# Nanobody swaps against an XRE family transcriptional regulator

A phenylalanine at the end of a helix, just before a loop carrying adjacent glutamates and a leucine, marked this site on the target, an XRE family transcriptional regulator from Enterobacterales. The binder was a nanobody (VHH).

Target sequence, possibly one domain of the protein: MLKSSEVKLAKIIADLAIFLEFTSEELLDPDAAVEAMEQVAAELQLLDDEERSNLANIFIDLSNEYEGDKSEYVRDLPESLGLI

Starting nanobody: EVQLQASGGGFVQPGGSLRLSCAASGATSSSGHMGWFRQAPGKEREFVSAIFVDNSGYHYYADSVKGRFTISRDNSKNTVYLQMNSLRAEDTATYYCAWLSRTRGGRSYSYWGQGTQVTVSS

Structure prediction before any mutation:
């Protein structure tokens, strides 16, 4: 059973991940972006199997709130973050 | 292809204010940032501020302008503004707006407008 706060936190994670992935290197060092994402993934991988599955489903549902490459990127987040 | 037109520069006394505008044309509603950079004579171009061009409104500033400058965006006109308050002599520069984009997986590119001169002097 998913709580409203879990969906809001997942949205925040997705929006930060989009910033890290789609921000020009004029503004953001790509190596720093990769390091930040690796730390996020490591923390999320501490979740148990049910928690991972629930979060993966939230990202897939949230992907419909985005367009184009961003939507596809959010749909792929469960795999990219090691949740599945 | 994106074309950018910057305006709003001028001459102002220290402590004064100016508002710069940057209008984008030719852009489809793609992802990325619009931002402001500046270059004083004899110095390298430096970052001032940028804002996401999506609905998030996420934005950020160089440390040297935090608390004095405010970036904002008019979604309906694809126009970005830089409100510059408490201006100092060190803010004197040509200010350039830019459209800054990155594709998924790694290629960044940018489009640059003509500069607008800001001069802060007694």
């Amino acid at each position: 059973m998913l709580k409203s706060s879990e969906v809001k936190l997942a949205k925040i994670i997705a929006d930060l991940a989009i910033f890290l992935e789609f921000t020009s290197e004029e503004l953001l060092d790509p190596d720093a972006a990769v390091e930040a994402m690796e730390q996020v993934a490591a923390e999320l991988q501490l979740l148990d199997d049910e928690e991972r599955s629930n979060l993966a489903n939230i990202f897939i549902d949230l992907s419909n709130e985005y367009e184009g490459d961003k939507s596809e990127y959010v749909r792929d987040l469960p795999e990219s973050l090691g949740l599945i | 292809e994106v074309q950018l037109q910057a305006s709003g520069g001028g001459f102002v006394q220290p402590g004064g204010s100016l508002r710069l505008s940057c209008a984008a044309s030719g852009a489809t509603s793609s992802s990325g940032h619009m931002g402001w950079f500046r270059q004083a004579p004899g110095k390298e171009r430096e970052f001032v501020s940028a804002i996401f061009v999506d609905n998030s409104g996420y934005h950020y500033y160089a440390d040297s302008v935090k608390g004095r400058f405010t970036i904002s965006r008019d979604n309906s006109k694809n126009t970005v503004y830089l409100q510059m308050n408490s201006l100092r002599a060190e803010d004197t520069a040509t200010y350039y707006c830019a459209w800054l984009s990155r594709t998924r997986g790694g290629r960044s590119y940018s489009y640059w407008g003509q500069g607008t001169q800001v001069t802060v002097s007694s």

All structures and outcomes here were computed, with no affinity measured. Residues are numbered sequentially along each chain, not by an antibody scheme.

That phenylalanine, target Phe22, lay against Arg102 and Arg104 of the binder's CDR3 loop. Binder His33, Phe47, Ala50, Tyr60 and Leu100 gathered around target Leu27, and framework Arg45 paired with target Glu26. The starting nanobody served as the first working design, and each step was compared with the working design of that moment.

## Step 1: His33 to Gln, Ser108 to Arg

Predicted affinity fell with these swaps, and they were dropped. His33 in CDR1 had rested against target Thr23 and Leu27, while Ser108 in CDR3 had hydrogen-bonded to the backbone of target Glu25. The variant could not be placed reliably, so any cost from losing the ring or adding a bulky arginine remained an inference.

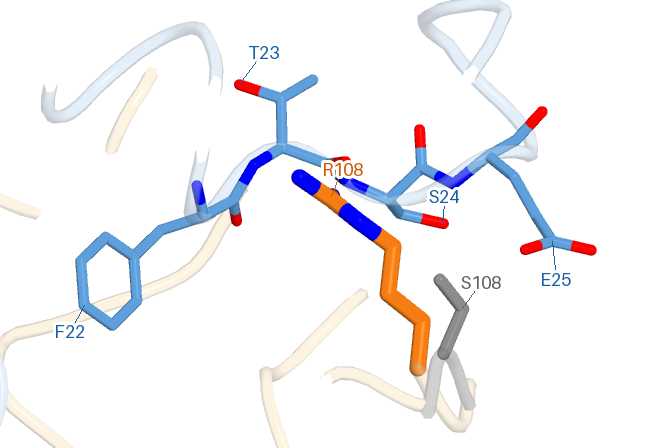
Ser108 to Arg, laid onto the earlier pose, with the old side chain gray, the new one orange and target Phe22, Thr23, Ser24 and Glu25 blue. The close-ups each come from a single predicted structure, whose polar contacts are dashed; the text goes by what most predictions agree on, which may be fewer bonds.

## Step 2: Asp54 to Asn, Leu100 to Phe, Gly106 to Asn

This variant was expected to be a weaker binder and was set aside. Asp54 in CDR2 had formed a salt bridge with target Lys70, which neutral asparagine cannot do. In CDR3, Leu100 had touched target Glu26 and Leu27, and Gly106 had no regular partner. No dependable model showed which swap mattered.

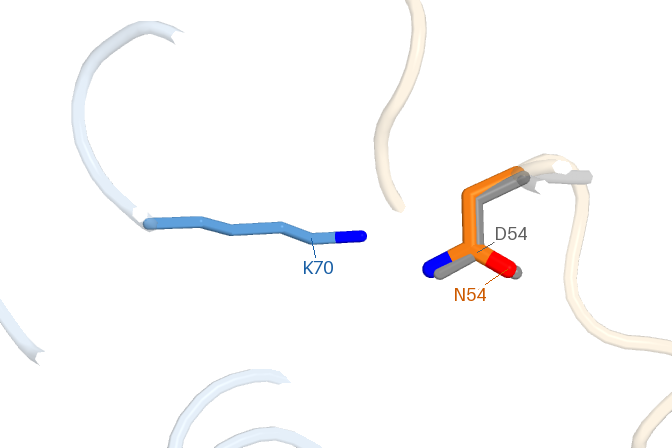
Asp54 to Asn, overlaid on the earlier pose beside target Lys70.

## Step 3: Phe52 to Ile, Leu100 to Ile

With isoleucine at both positions, predicted binding was weaker, and the working design stood. Phe52 in CDR2 had leaned on target Phe19, and binder Leu100 on target Glu26 and Leu27. Both positions stayed hydrophobic, suggesting a problem of shape, though the new arrangement was uncertain.

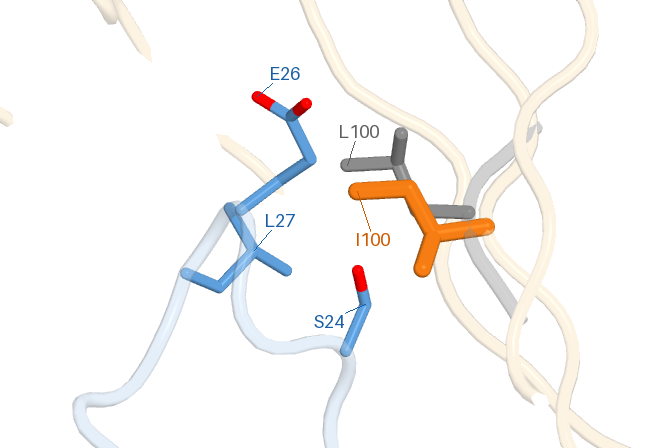
Leu100 to Ile on the earlier pose, with target Ser24, Glu26 and Leu27.

## Step 4: Tyr58 to Arg, Arg102 to Gln

The pair was expected to reduce affinity and was not kept. Tyr58 in CDR2 had no lasting contact. Binder Arg102, however, had covered target Phe22 and Thr23, hydrogen-bonded to the Glu21 backbone and formed a salt bridge with Glu25. Shorter, uncharged glutamine probably could not do all this, although the variant's placement was unresolved.

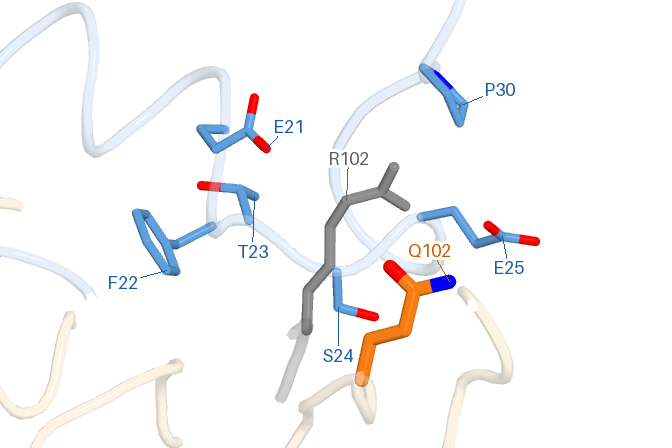
Arg102 to Gln on the earlier pose, near target Glu21, Phe22, Thr23 and Glu25.

## Step 5: Ser31 to Phe, Arg104 to Pro, Tyr109 to Glu

Predicted affinity dropped, and all three swaps were discarded. Binder Arg104 had lain along target Glu21, Phe22 and Tyr73 and paired with Asp76. Ser31 in CDR1 had only grazed target Lys70, and Tyr109 in CDR3 had no consistent partner. No clear complex emerged, but proline, lacking arginine's reach and charge, was a plausible cause.

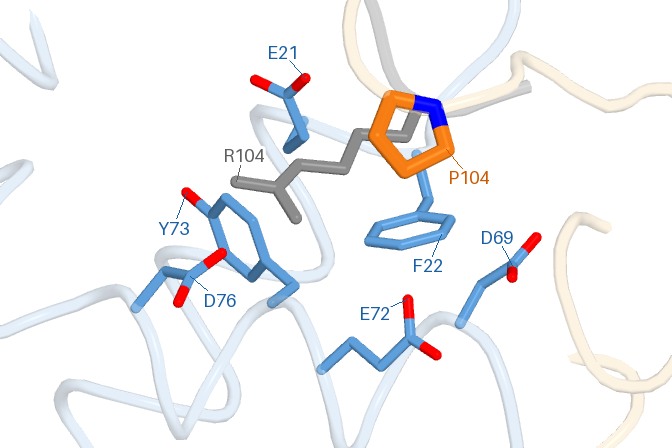
Arg104 to Pro among target Glu21, Phe22, Tyr73 and Asp76.

## Step 6: Arg104 to Lys, Gly105 to Ser

These CDR3 swaps gave weaker predicted binding and were left behind. Lysine preserved the charge that had faced target Asp76, but not arginine's flat guanidinium group. Binder Gly105 had hydrogen-bonded through its backbone to target Glu21. With the new contacts undetermined, the result only hinted that charge alone was insufficient.

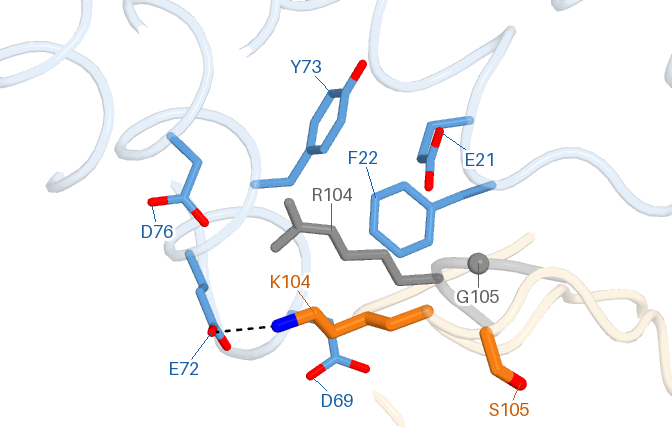
Arg104 to Lys and Gly105 to Ser, with target Glu21, Phe22, Tyr73 and Asp76.

## Step 7: Phe52 to Leu, Ser101 to Thr

The resulting nanobody was expected to be a weaker binder, so neither swap stayed. Binder Phe52 had met target Phe19, whereas Ser101 in CDR3 had merely brushed target Ser24. Branched threonine may have crowded the loop, but there was no trustworthy structure to check this against.

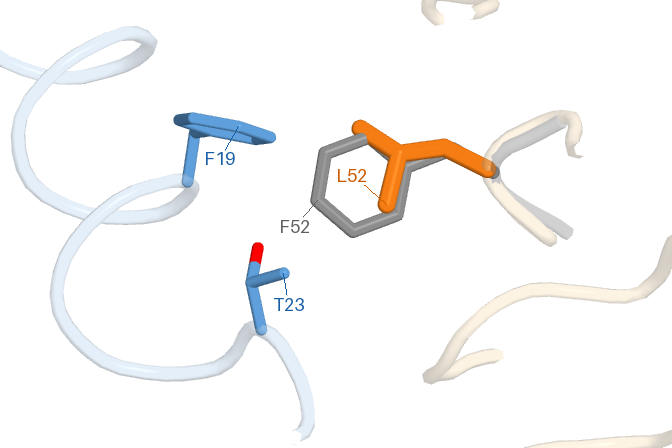
Phe52 to Leu, superimposed on the earlier pose by target Phe19 and Thr23.

## Step 8: Arg102 to Thr, Arg104 to Tyr

Replacing both CDR3 arginines was expected to reduce affinity, and the working design retained them. Both had contacted target Phe22, and they had formed salt bridges with target Glu25 and Asp76 respectively. The variant found no convincing fit, possibly because neutral side chains complemented this acidic surface poorly.

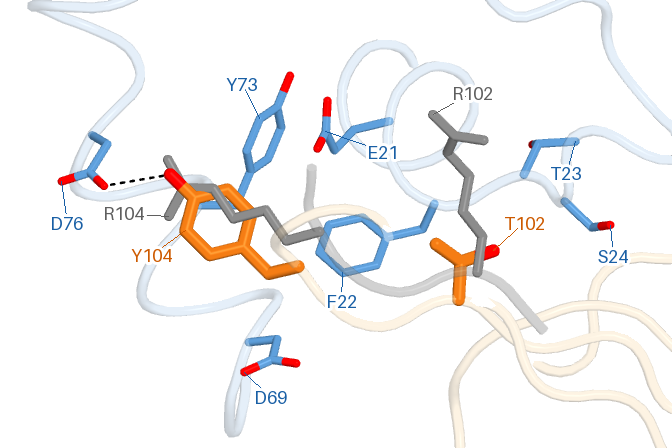
Arg102 to Thr and Arg104 to Tyr, with target Phe22, Thr23, Tyr73 and Asp76.

## Step 9: His33 to Phe, Arg104 to Pro, Gly106 to Arg

Predicted affinity declined, and nothing was carried forward. Phenylalanine removed the polar ring atoms beside target Thr23 and Leu27, and proline removed the partner of target Asp76. An arginine at binder position 106, previously without a stable contact, apparently did not compensate, though its location was unclear.

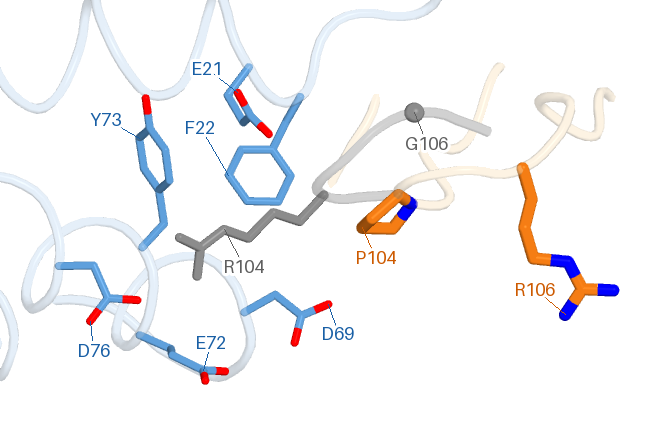
Arg104 to Pro and Gly106 to Arg on the earlier pose, near target Glu21, Phe22 and Asp76.

## Step 10: Ser101 to Gly, Ser108 to Asp

Predicted affinity rose, and both CDR3 swaps entered the working design. Asp108 kept serine's packing against target Ser24 and Glu25 and its bond to the Glu25 backbone, and added a hydrogen bond to Ser24. Gly101 lightly touched target Phe22 and Ser24, while binder Arg102 traded its bond to the target's Glu21 backbone for a backbone-to-backbone bond with Phe22.

These gains may have outweighed the costs: Asp108 sat near the like charge of target Glu25, binder Asp54 lost its salt bridge to target Lys70, and binder Tyr60 left target Phe19.

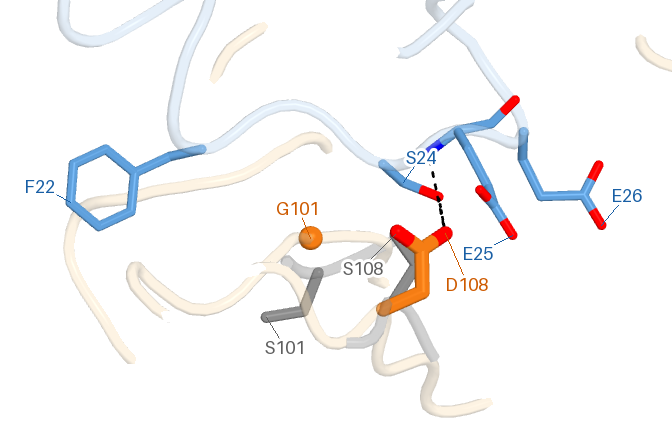
Ser101 to Gly and Ser108 to Asp, with target Phe22, Ser24, Glu25 and Glu26.

## Step 11: Phe52 to Asn, Arg104 to Tyr, Asp108 to Ser

Predicted binding was much weaker than for the new working design, which stayed in place. The swaps removed a ring from beside target Phe19, the charge paired with target Asp76 and the carboxylate bonded to target Ser24. The polar losses were plausible causes, but the complex could not be modelled with confidence.

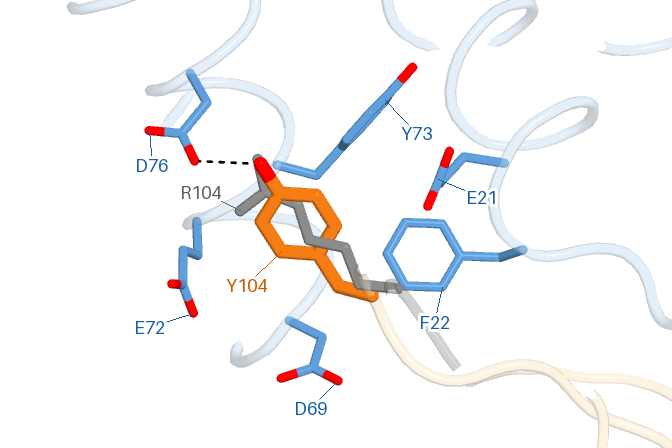
Arg104 to Tyr beside target Phe22, Tyr73 and Asp76.

## Step 12: His33 to Trp, Gly101 to Ala

These enlargements were expected to reduce affinity and were dropped. Binder His33 had by now been contacting target Phe19 as well as Thr23 and Leu27, and binder Gly101 had skimmed target Phe22 and Ser24. Either position may have lacked room, although the variant's geometry remained unsettled.

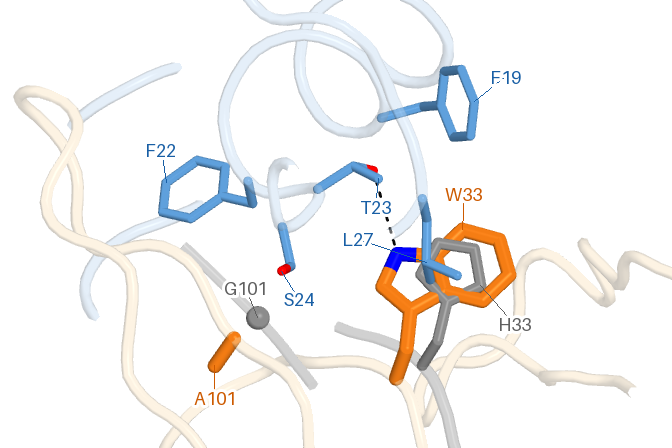
His33 to Trp and Gly101 to Ala, with target Phe19, Phe22, Thr23, Ser24 and Leu27.

## Step 13: Phe52 to Trp, Leu100 to Asn, Gly101 to Gln

Predicted affinity fell sharply, and the set was discarded. Asparagine put a polar amide where leucine had met target Glu26 and Leu27, while tryptophan and glutamine added bulk at positions facing target Phe19 and Phe22 respectively. Without a reliable structure, lost hydrophobic contact could not be distinguished from crowding.

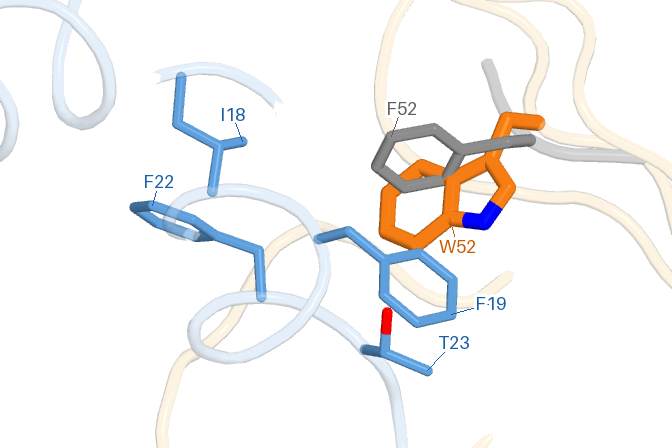
Phe52 to Trp on the earlier pose, near target Ile18, Phe19, Phe22 and Thr23.

## Step 14: Phe52 to Leu, Arg104 to Tyr

This combination was expected to be a far weaker binder and was not adopted. Leucine offered a smaller surface to target Phe19. Tyrosine might still have met target Phe22 and Tyr73, but could not replace arginine's salt bridge to Asp76. That loss seemed the likelier cause, though no firm binding mode emerged.

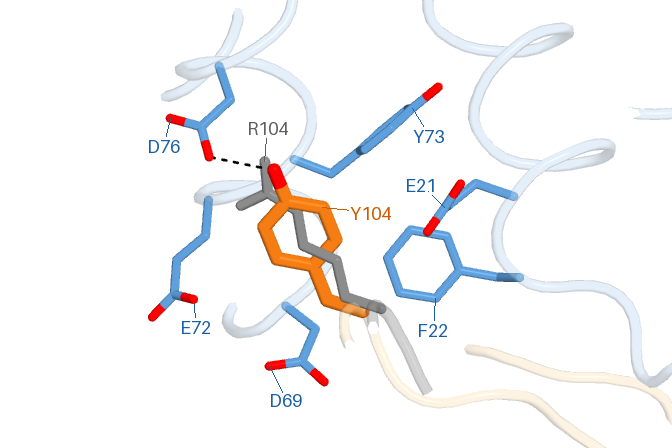
Arg104 to Tyr, shown with target Glu21, Phe22, Tyr73 and Asp76.

## Step 15: Ser31 to Val, His33 to Leu

Predicted binding was far weaker after these CDR1 swaps, leaving the working design unchanged. Ser31 had been resting on target Phe22 and Lys70, and His33 on target Phe19, Thr23 and Leu27. The new contacts were uncertain, but added hydrophobicity apparently did not make up for histidine's flat, polar ring.

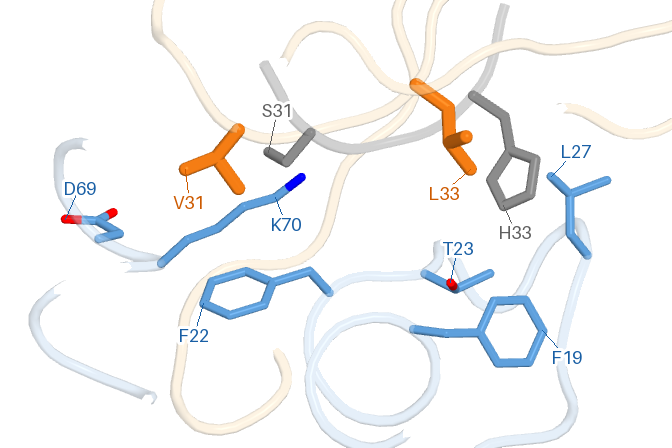
Ser31 to Val and His33 to Leu, with target Phe19, Phe22, Thr23, Leu27 and Lys70.

## Step 16: Ser31 to Phe, Gly32 to Ala, Leu100 to Phe

Together these swaps were expected to enhance affinity, and they joined the working design. Binder Phe31 kept serine's contacts with target Phe22 and Lys70 and also reached Ile18 and Phe19, a hydrophobic patch suited to a ring. Binder Phe100 met target Ser24 and Leu27, where leucine had met Glu26 and Leu27. Ala32 in CDR1 lost glycine's faint touch on target Phe22.

Nearby, binder His33 left target Phe19 and hydrogen-bonded to the Ser24 backbone, framework Phe47 reached target Glu26, and binder Ser30 lost a backbone bond to target Lys70. Each new phenylalanine had appeared in a discarded variant (steps 2 and 5), so the surrounding sequence evidently mattered.

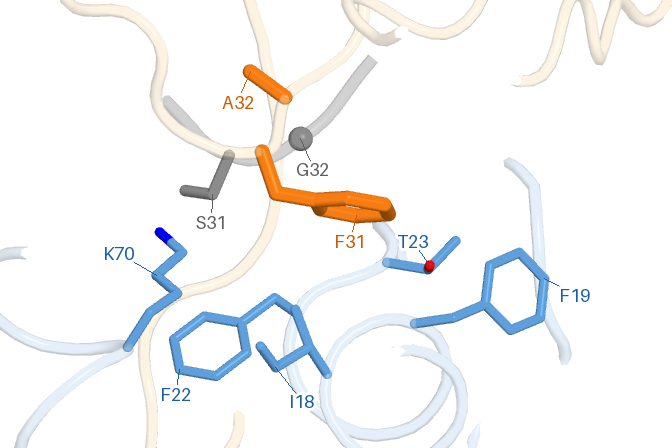
Ser31 to Phe and Gly32 to Ala, with target Ile18, Phe19, Phe22 and Lys70.

## Step 17: Tyr58 to Ala, Arg104 to Asn, Gly106 to Gln

Predicted affinity fell steeply, and none of these was kept. Binder Asn104 touched target Phe22 and Asp69, but gave up Tyr73 and the Asp76 salt bridge. Ala58 lost the contact tyrosine had by then made with target Phe19, and binder Gln106 only grazed target Glu21. The disturbance seemed to spread to CDR1, where Phe31 came off target Phe19 and Phe22 and His33 lost its bond to target Ser24.

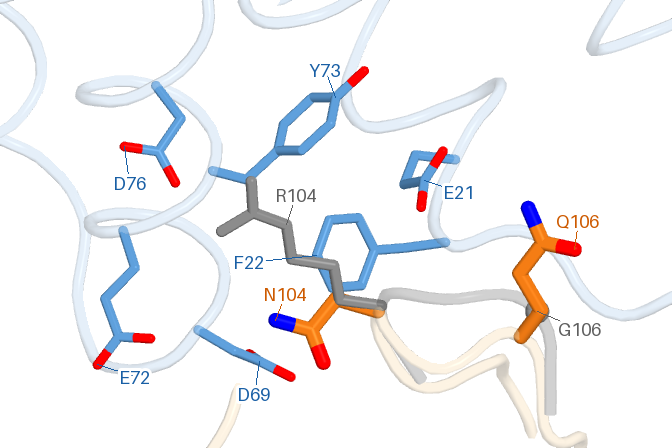
Arg104 to Asn and Gly106 to Gln, with target Glu21, Phe22, Asp69, Tyr73 and Asp76.

## Step 18: Phe52 to Thr, Gly105 to Asp

Predicted binding was stronger, and both swaps were carried forward. Binder Phe52 had contacted target Phe19 and Leu27, and the backbone of binder Gly105 had bonded to target Glu21, yet neither replacement held a persistent contact. Binder His33 also parted from target Ser24, and binder Tyr58 from target Phe19. The contacts, showing only losses, did not explain the gain.

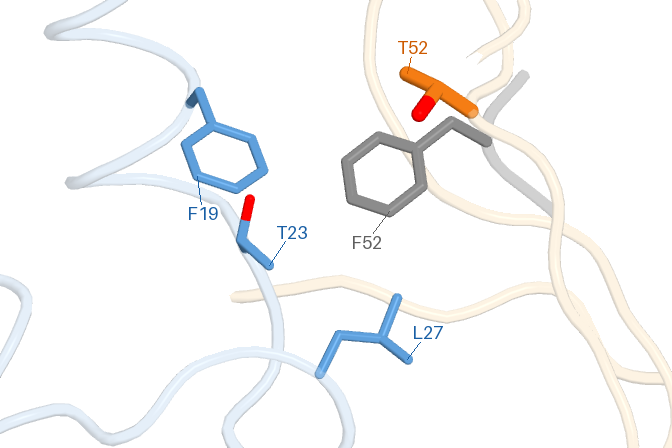
Phe52 to Thr beside target Phe19, Thr23 and Leu27.

## The resulting design and what the target wanted

The best design came from step 18 and combined Ser31 to Phe, Gly32 to Ala, Phe52 to Thr, Leu100 to Phe, Ser101 to Gly, Gly105 to Asp and Ser108 to Asp. It was expected to be a much stronger binder than the start, with moderate confidence in its modelled interface.

Final nanobody: EVQLQASGGGFVQPGGSLRLSCAASGATSSFAHMGWFRQAPGKEREFVSAITVDNSGYHYYADSVKGRFTISRDNSKNTVYLQMNSLRAEDTATYYCAWFGRTRDGRDYSYWGQGTQVTVSS

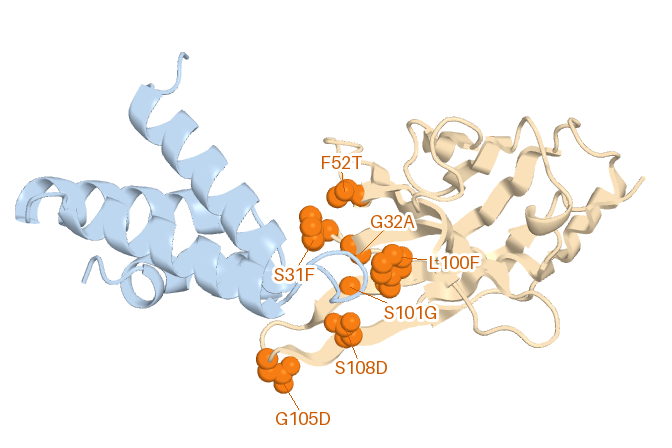
The whole final complex, with the target pale blue, the binder pale orange and side chains that differ from the start as orange spheres.

Because swaps always came in groups, preferences at single positions were inferred. The predictions favored arginines at binder positions 102 and 104, whose long side chains lay against target Phe22 and paired with Glu25 and Asp76. They also favored His33 against target Thr23 and Leu27, Phe31 on target Ile18, Phe19 and Phe22, and Phe100 on target Ser24, Glu26 and Leu27. Framework Phe37, Phe47 and Tyr60 completed the aromatic surface around target Glu26 and Leu27. Binder Asp108, introduced with Gly101, hydrogen-bonded to the target loop despite the nearby negative charge.

The predictions argued against replacing binder His33, Arg102 or Arg104, since every variant that did so had lower predicted affinity, even with lysine at 104. Variants that enlarged position 101 also fared worse. Position 52 did not need a ring in the final setting, and simply adding arginines for this acidic site was not favored in any combination tried.